Student: The target is a cupin domain-containing protein from Betaproteobacteria.

Target sequence: MRPAVLLLGLCLSLGCAAQPEPIRPEAQPWFSPPQLPGLRAAWLLGSEKGAGPYVLRVQLEAGTRIPPHTHPDTRHSTVLRGTLYVGFGGAVDEARWVAVPAGALYVAPAGVPHWLWAKDGEVEYQETGSGPTGTLPIKPS

Starting minibinder: MKELKTLDELKKFFREHMGYSDEAAEITFKAAKEFNLSIEADFDKESGTPTLVLVPKKRRRRR

Tutor: All the structures and outcomes here are computed predictions, judged at the binding interface rather than measured.

Student: Does p.Leu37Arg in the binder improve, impair or maintain binding?

Tutor: It likely impairs it greatly. Leu37, on the binder's first strand, only grazes target Pro113, yet with arginine the complex cannot be reliably placed. A long, charged side chain may disturb a spot that needs nonpolar packing. The starting design remains the current lead.

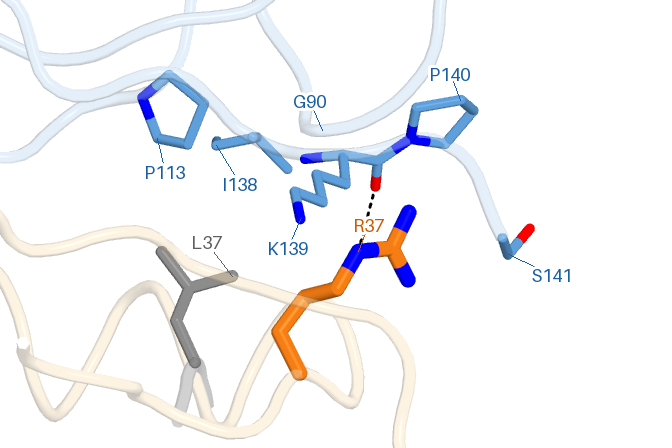
p.Leu37Arg near target Pro113 and Ile138, with the old side chain gray, the new one orange and target residues blue. These views use one predicted model apiece and draw its polar contacts as dashes; the description keeps to bonds found in a majority of the models.

Student: Does p.Leu54Ile weaken or strengthen the association?

Tutor: It is predicted to weaken it sharply. Leu54, on the second strand, rests against target Thr70, Leu136 and Ile138, while its backbone hydrogen-bonds to the backbone of target Pro137 and Lys139. Isoleucine gives no dependable pose. It branches closer to the backbone, which may spoil both the packing and the strand pairing.

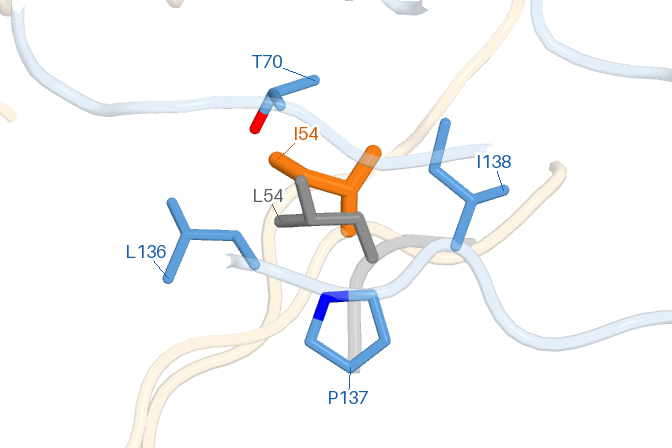
p.Leu54Ile with target Thr70, Leu136, Pro137 and Ile138.

Student: Is binding worse or better with p.Leu37Glu?

Tutor: Far worse, by prediction. The light touch on target Pro113 again gives way to an uncertain pose. Both charges fare badly, so losing leucine's nonpolar bulk is a likelier cause than the sign of the charge.

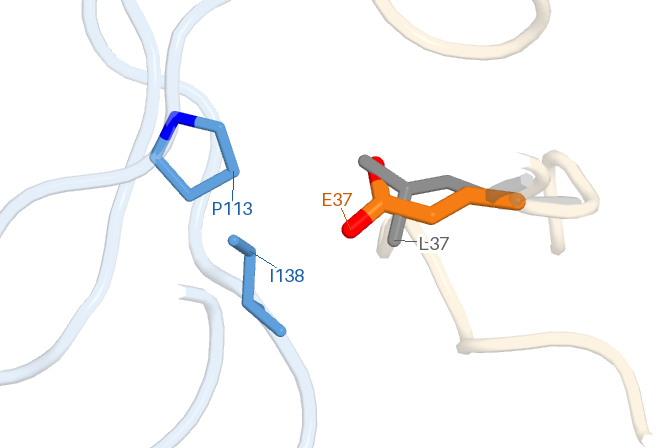
p.Leu37Glu, overlaid on the earlier pose, with target Pro113 and Ile138.

Student: Does p.Ala31Ile lose or gain affinity relative to the current lead?

Tutor: It is expected to lose affinity. Ala31, on the second helix, lies against target Gly111, and the isoleucine variant has no trustworthy placement. Glycine lets a partner approach its backbone closely, so a bulky group may push the helix away.

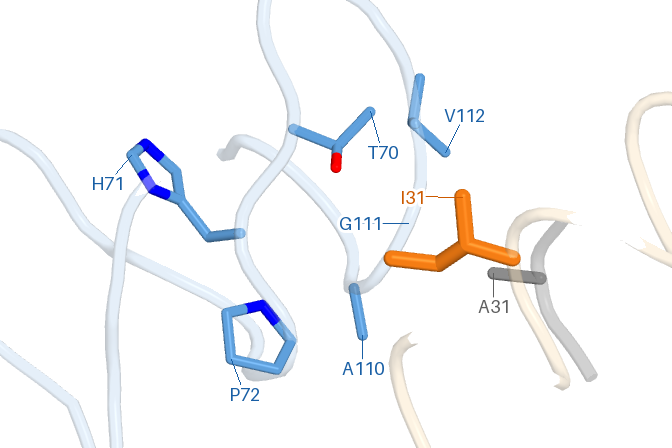
p.Ala31Ile, overlaid on the earlier pose, with target Ala110, Gly111 and Val112.

Student: Estimate the effect of p.Phe35Tyr on binding.

Tutor: It likely improves it greatly, and becomes the current lead. Phe35, on the second helix, covers target Val112 and Pro113, whereas tyrosine keeps only Pro113. Aromatic rings pack well on proline, but no hydrogen bond to the target appears for the added hydroxyl, and the contacts leave the gain unexplained.

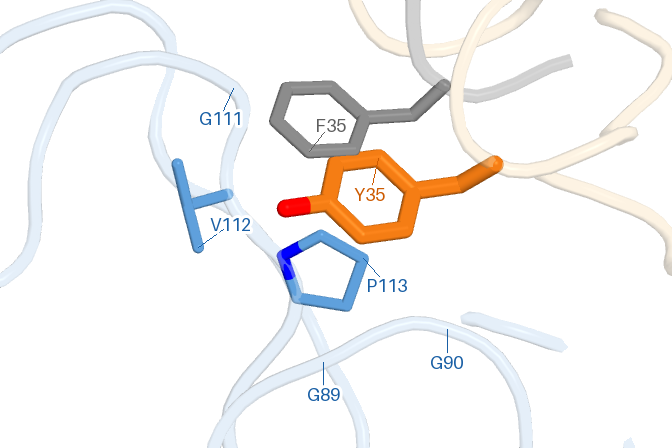
p.Phe35Tyr with target Gly89, Val112 and Pro113.

Student: Does p.Ile27Val/p.Leu52Val weaken or strengthen the association?

Tutor: It strengthens the modelled association, and both mutations carry forward. Position 27 on the second helix still meets target Ala110, and position 52 on the second strand still meets target Leu136. Binder Ala24 now reaches target Pro72. Smaller side chains may let the binder settle closer, though neither mutation can be credited alone.

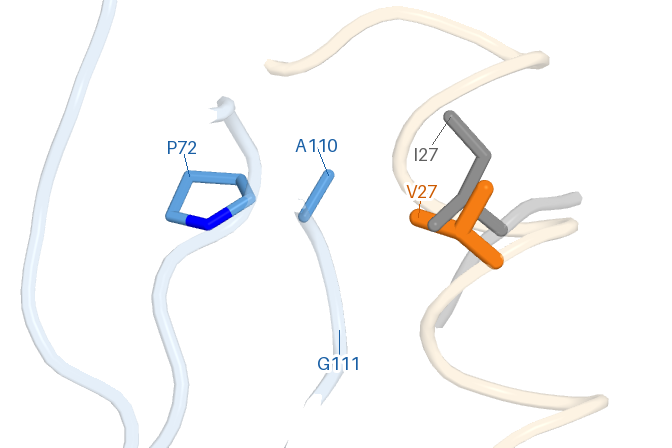
p.Ile27Val with target Pro72, Ala110 and Gly111.

Student: Is binding worse or better with p.Thr28Val?

Tutor: Neither; the prediction is about unchanged, so the current lead stays. Thr28, on the second helix, skims target Leu136, while the more hydrophobic valine packs against it and target Pro72. Binder Tyr35 picks up target Val112, but binder Ala24 loses Pro72. These shifts may cancel.

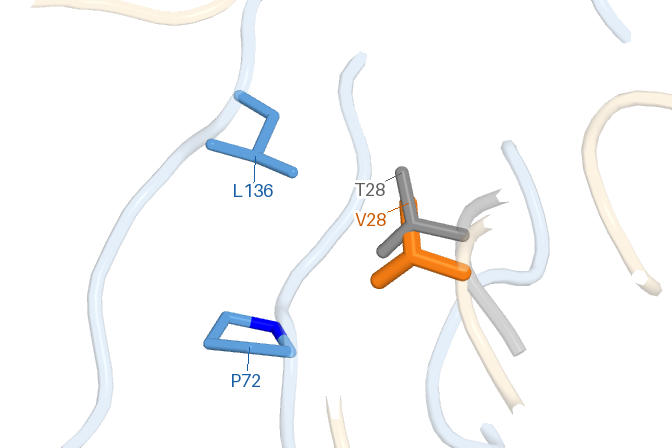
p.Thr28Val with target Pro72 and Leu136.

Student: Does p.Tyr20Leu lose or gain affinity?

Tutor: It loses predicted affinity. Tyr20, in a binder loop, lies against target Pro72, Pro132 and Thr133, and hydrogen-bonds to the Thr133 backbone. Leucine keeps the prolines but loses Thr133 entirely, suggesting that tyrosine's reach and hydroxyl matter.

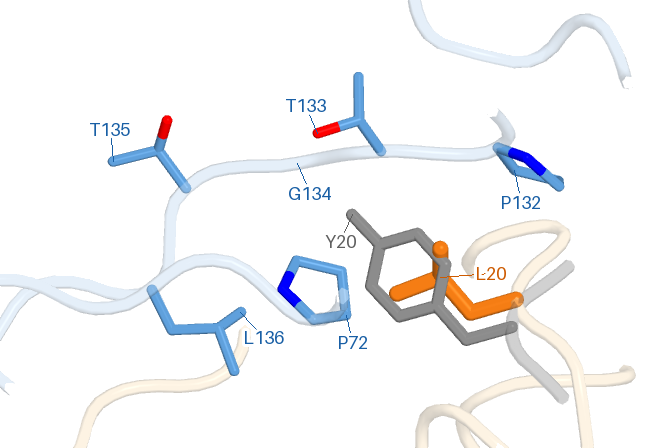
p.Tyr20Leu with target Pro72, Pro132 and Thr133.

Student: Estimate whether p.Val52Ser improves, impairs or maintains binding.

Tutor: It likely impairs it. Both residues touch target Leu136, but small, polar serine is probably a poorer partner for leucine. It also favors strands less than valine does.

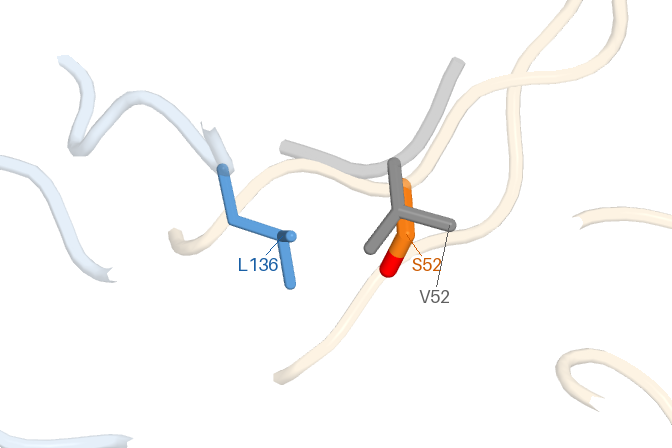
p.Val52Ser with target Leu136.

Student: Does p.Ala31Gly weaken or strengthen the association?

Tutor: It is predicted to strengthen it, giving a new current lead. Alanine presses on target Gly111, while glycine only brushes it. Together with the isoleucine result, this suggests that clearance matters more here than contact, even though glycine usually costs a helix some stability.

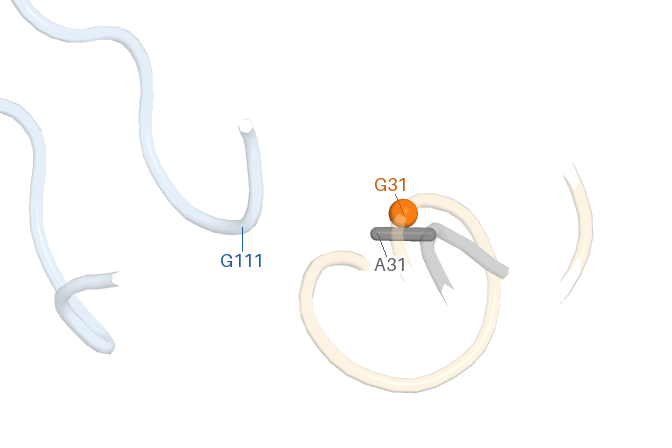
p.Ala31Gly with target Gly111.

Student: On this current lead, is binding worse or better with p.Thr28Val?

Tutor: Far worse, in the prediction. Threonine lightly touches target Pro72, Gly111 and Leu136, and valine packs on Pro72 and Leu136. Binder Leu54 gains Leu136, while binder Ala24 again loses Pro72. The contacts hardly explain such a drop, but the mutation was neutral before Gly31 arrived, so these neighbors on the helix appear coupled.

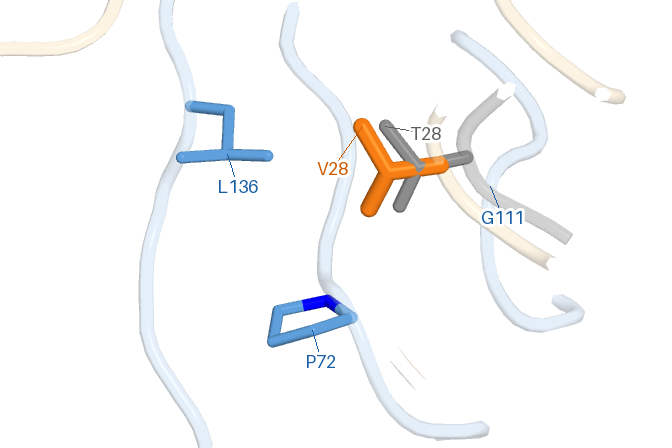
p.Thr28Val with target Pro72, Gly111 and Leu136.

Student: Does p.Val27Lys lose or gain affinity?

Tutor: It gains predicted affinity and becomes the current lead. Lysine keeps valine's contact with target Ala110, and binder Tyr35 adds target Val112. No salt bridge to the target appears. Lysine's carbon chain may supply the packing while its charge faces water, and it suits a helix better than valine.

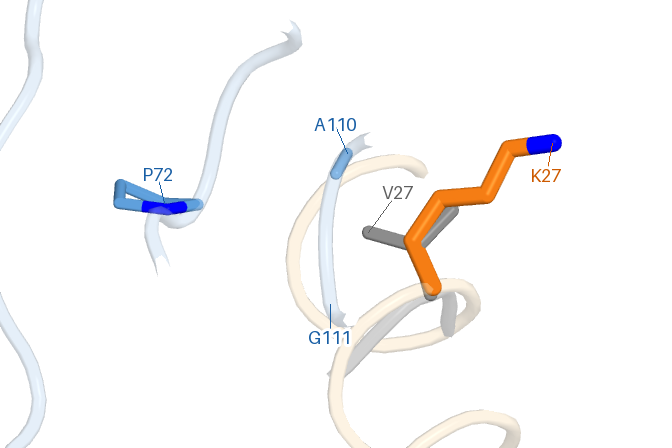
p.Val27Lys with target Pro72, Ala110 and Gly111.

Student: Does p.Leu37Val/p.Leu54Phe improve, impair or maintain binding?

Tutor: It likely impairs it severely. In the current lead, both leucines rest on target Ile138, and Leu54 also meets target Thr70 and pairs with the target backbone. The variant has no reliable pose. Valine may fall short and phenylalanine may crowd the site, but this round cannot separate them.

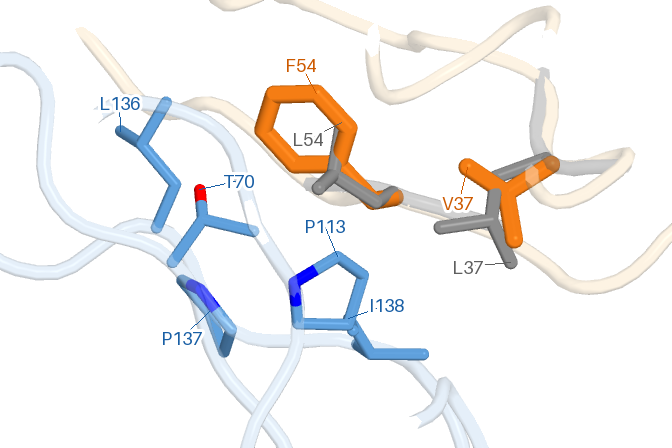
p.Leu37Val/p.Leu54Phe, overlaid on the earlier pose, with target Thr70, Pro113 and Ile138.

Student: Does p.Tyr35Leu weaken or strengthen the association?

Tutor: It greatly weakens the computed association. Tyrosine spans target Gly89, Val112 and Pro113, and leucine misses Val112. Binder Phe14 and Val53 gain target Leu136 and Pro137 respectively, but binder Leu54 loses target Thr70 and binder Pro56 loses target Ile138. A broad ring may help seat the whole binder.

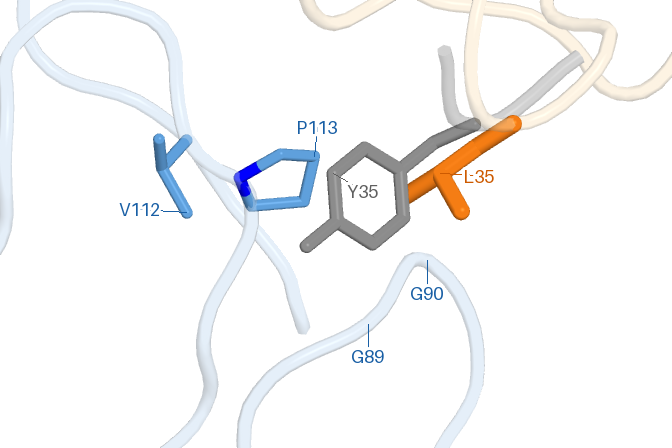
p.Tyr35Leu with target Gly89, Val112 and Pro113.

Student: Is binding worse or better with p.Val52Tyr?

Tutor: It is predicted to be far worse. Tyrosine still touches target Leu136, so the contacts don't show why. Its ring may be too large for the space valine fills.

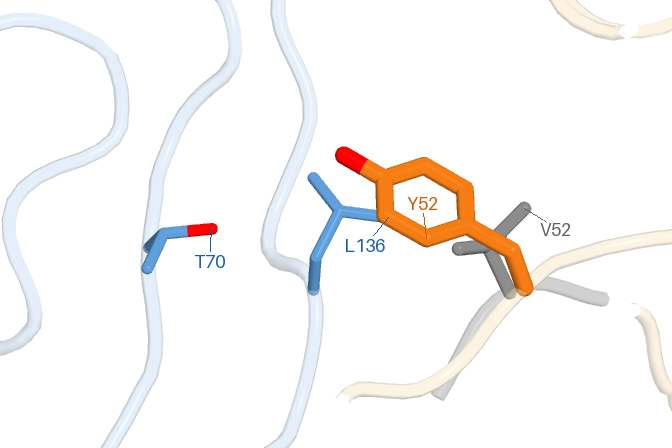
p.Val52Tyr with target Thr70 and Leu136.

Student: Does p.Tyr35Phe lose or gain affinity?

Tutor: Neither; expected affinity is about the same, and Tyr35 stays. Phenylalanine covers the same target residues, Gly89, Val112 and Pro113. The ring seems sufficient here, so tyrosine's large earlier advantage apparently depends on the surrounding sequence.

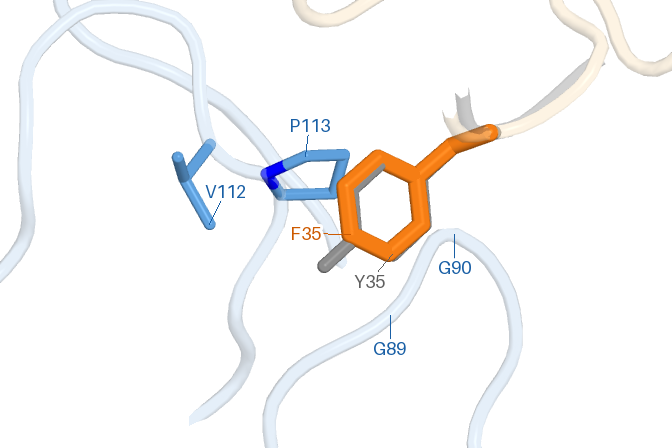
p.Tyr35Phe with target Gly89, Val112 and Pro113.

Student: Estimate the effect of p.Leu37Val alone.

Tutor: It likely impairs binding. Leucine reaches target Ile138, while the shorter valine holds no consistent target contact, so being nonpolar seems insufficient. The drop is milder than with the double mutation, suggesting that Phe54 added harm of its own.

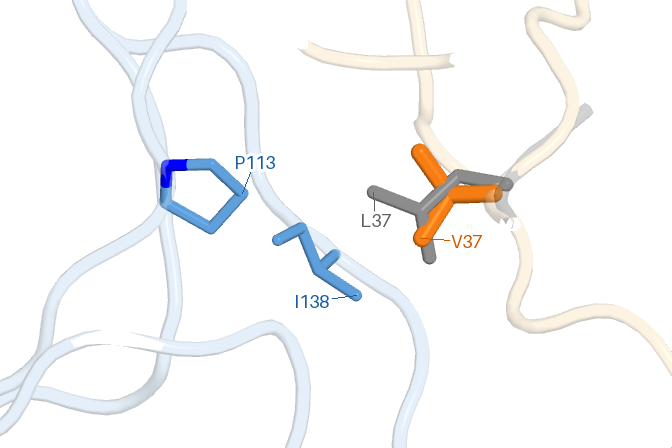
p.Leu37Val with target Pro113 and Ile138.

Student: Which design is best overall?

Tutor: The one carrying p.Ile27Lys/p.Ala31Gly/p.Phe35Tyr/p.Leu52Val. It is predicted to bind far better than the start, with a confidently modelled interface.

Its sequence is: MKELKTLDELKKFFREHMGYSDEAAEKTFKGAKEYNLSIEADFDKESGTPTVVLVPKKRRRRR

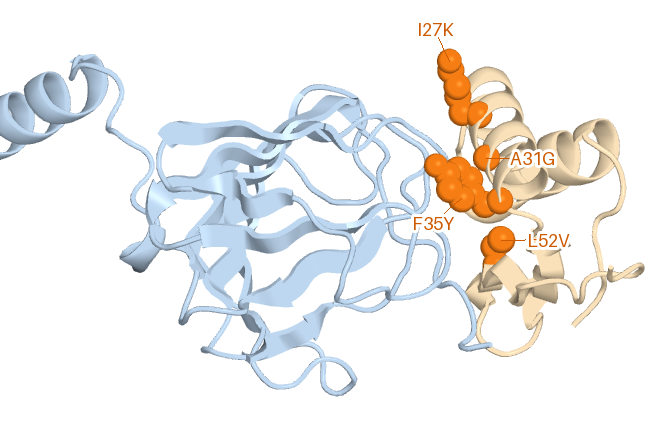
The final complex, with the target pale blue, the binder pale orange and side chains that differ from the start as orange spheres.

Student: What does this target want from a binder?

Tutor: The predictions favor closely fitted, mostly nonpolar packing on its loops, anchored by a binder strand that pairs with target Pro137 and Lys139. On that strand they favor leucine at 54, against target Thr70 and Ile138, and a compact hydrophobic residue such as valine at 52, against target Leu136. Binder Val53, Val55 and Pro56 extend the contact along target Lys139, and leucine at 37 also reaches Ile138.

On the second helix they favor an aromatic ring at 35 over target Val112 and Pro113, glycine at 31 opposite target Gly111, and lysine at 27 beside target Ala110. Binder Ala24 and Tyr20 meet target Pro72, with the tyrosine also hydrogen-bonding to the backbone of target Thr133.

At the binder's positions, they disfavor charged or shorter side chains at 37, isoleucine and probably phenylalanine at 54, serine or tyrosine at 52, leucine at 20 or 35, bulk at 31, and valine at 28 once 31 is glycine.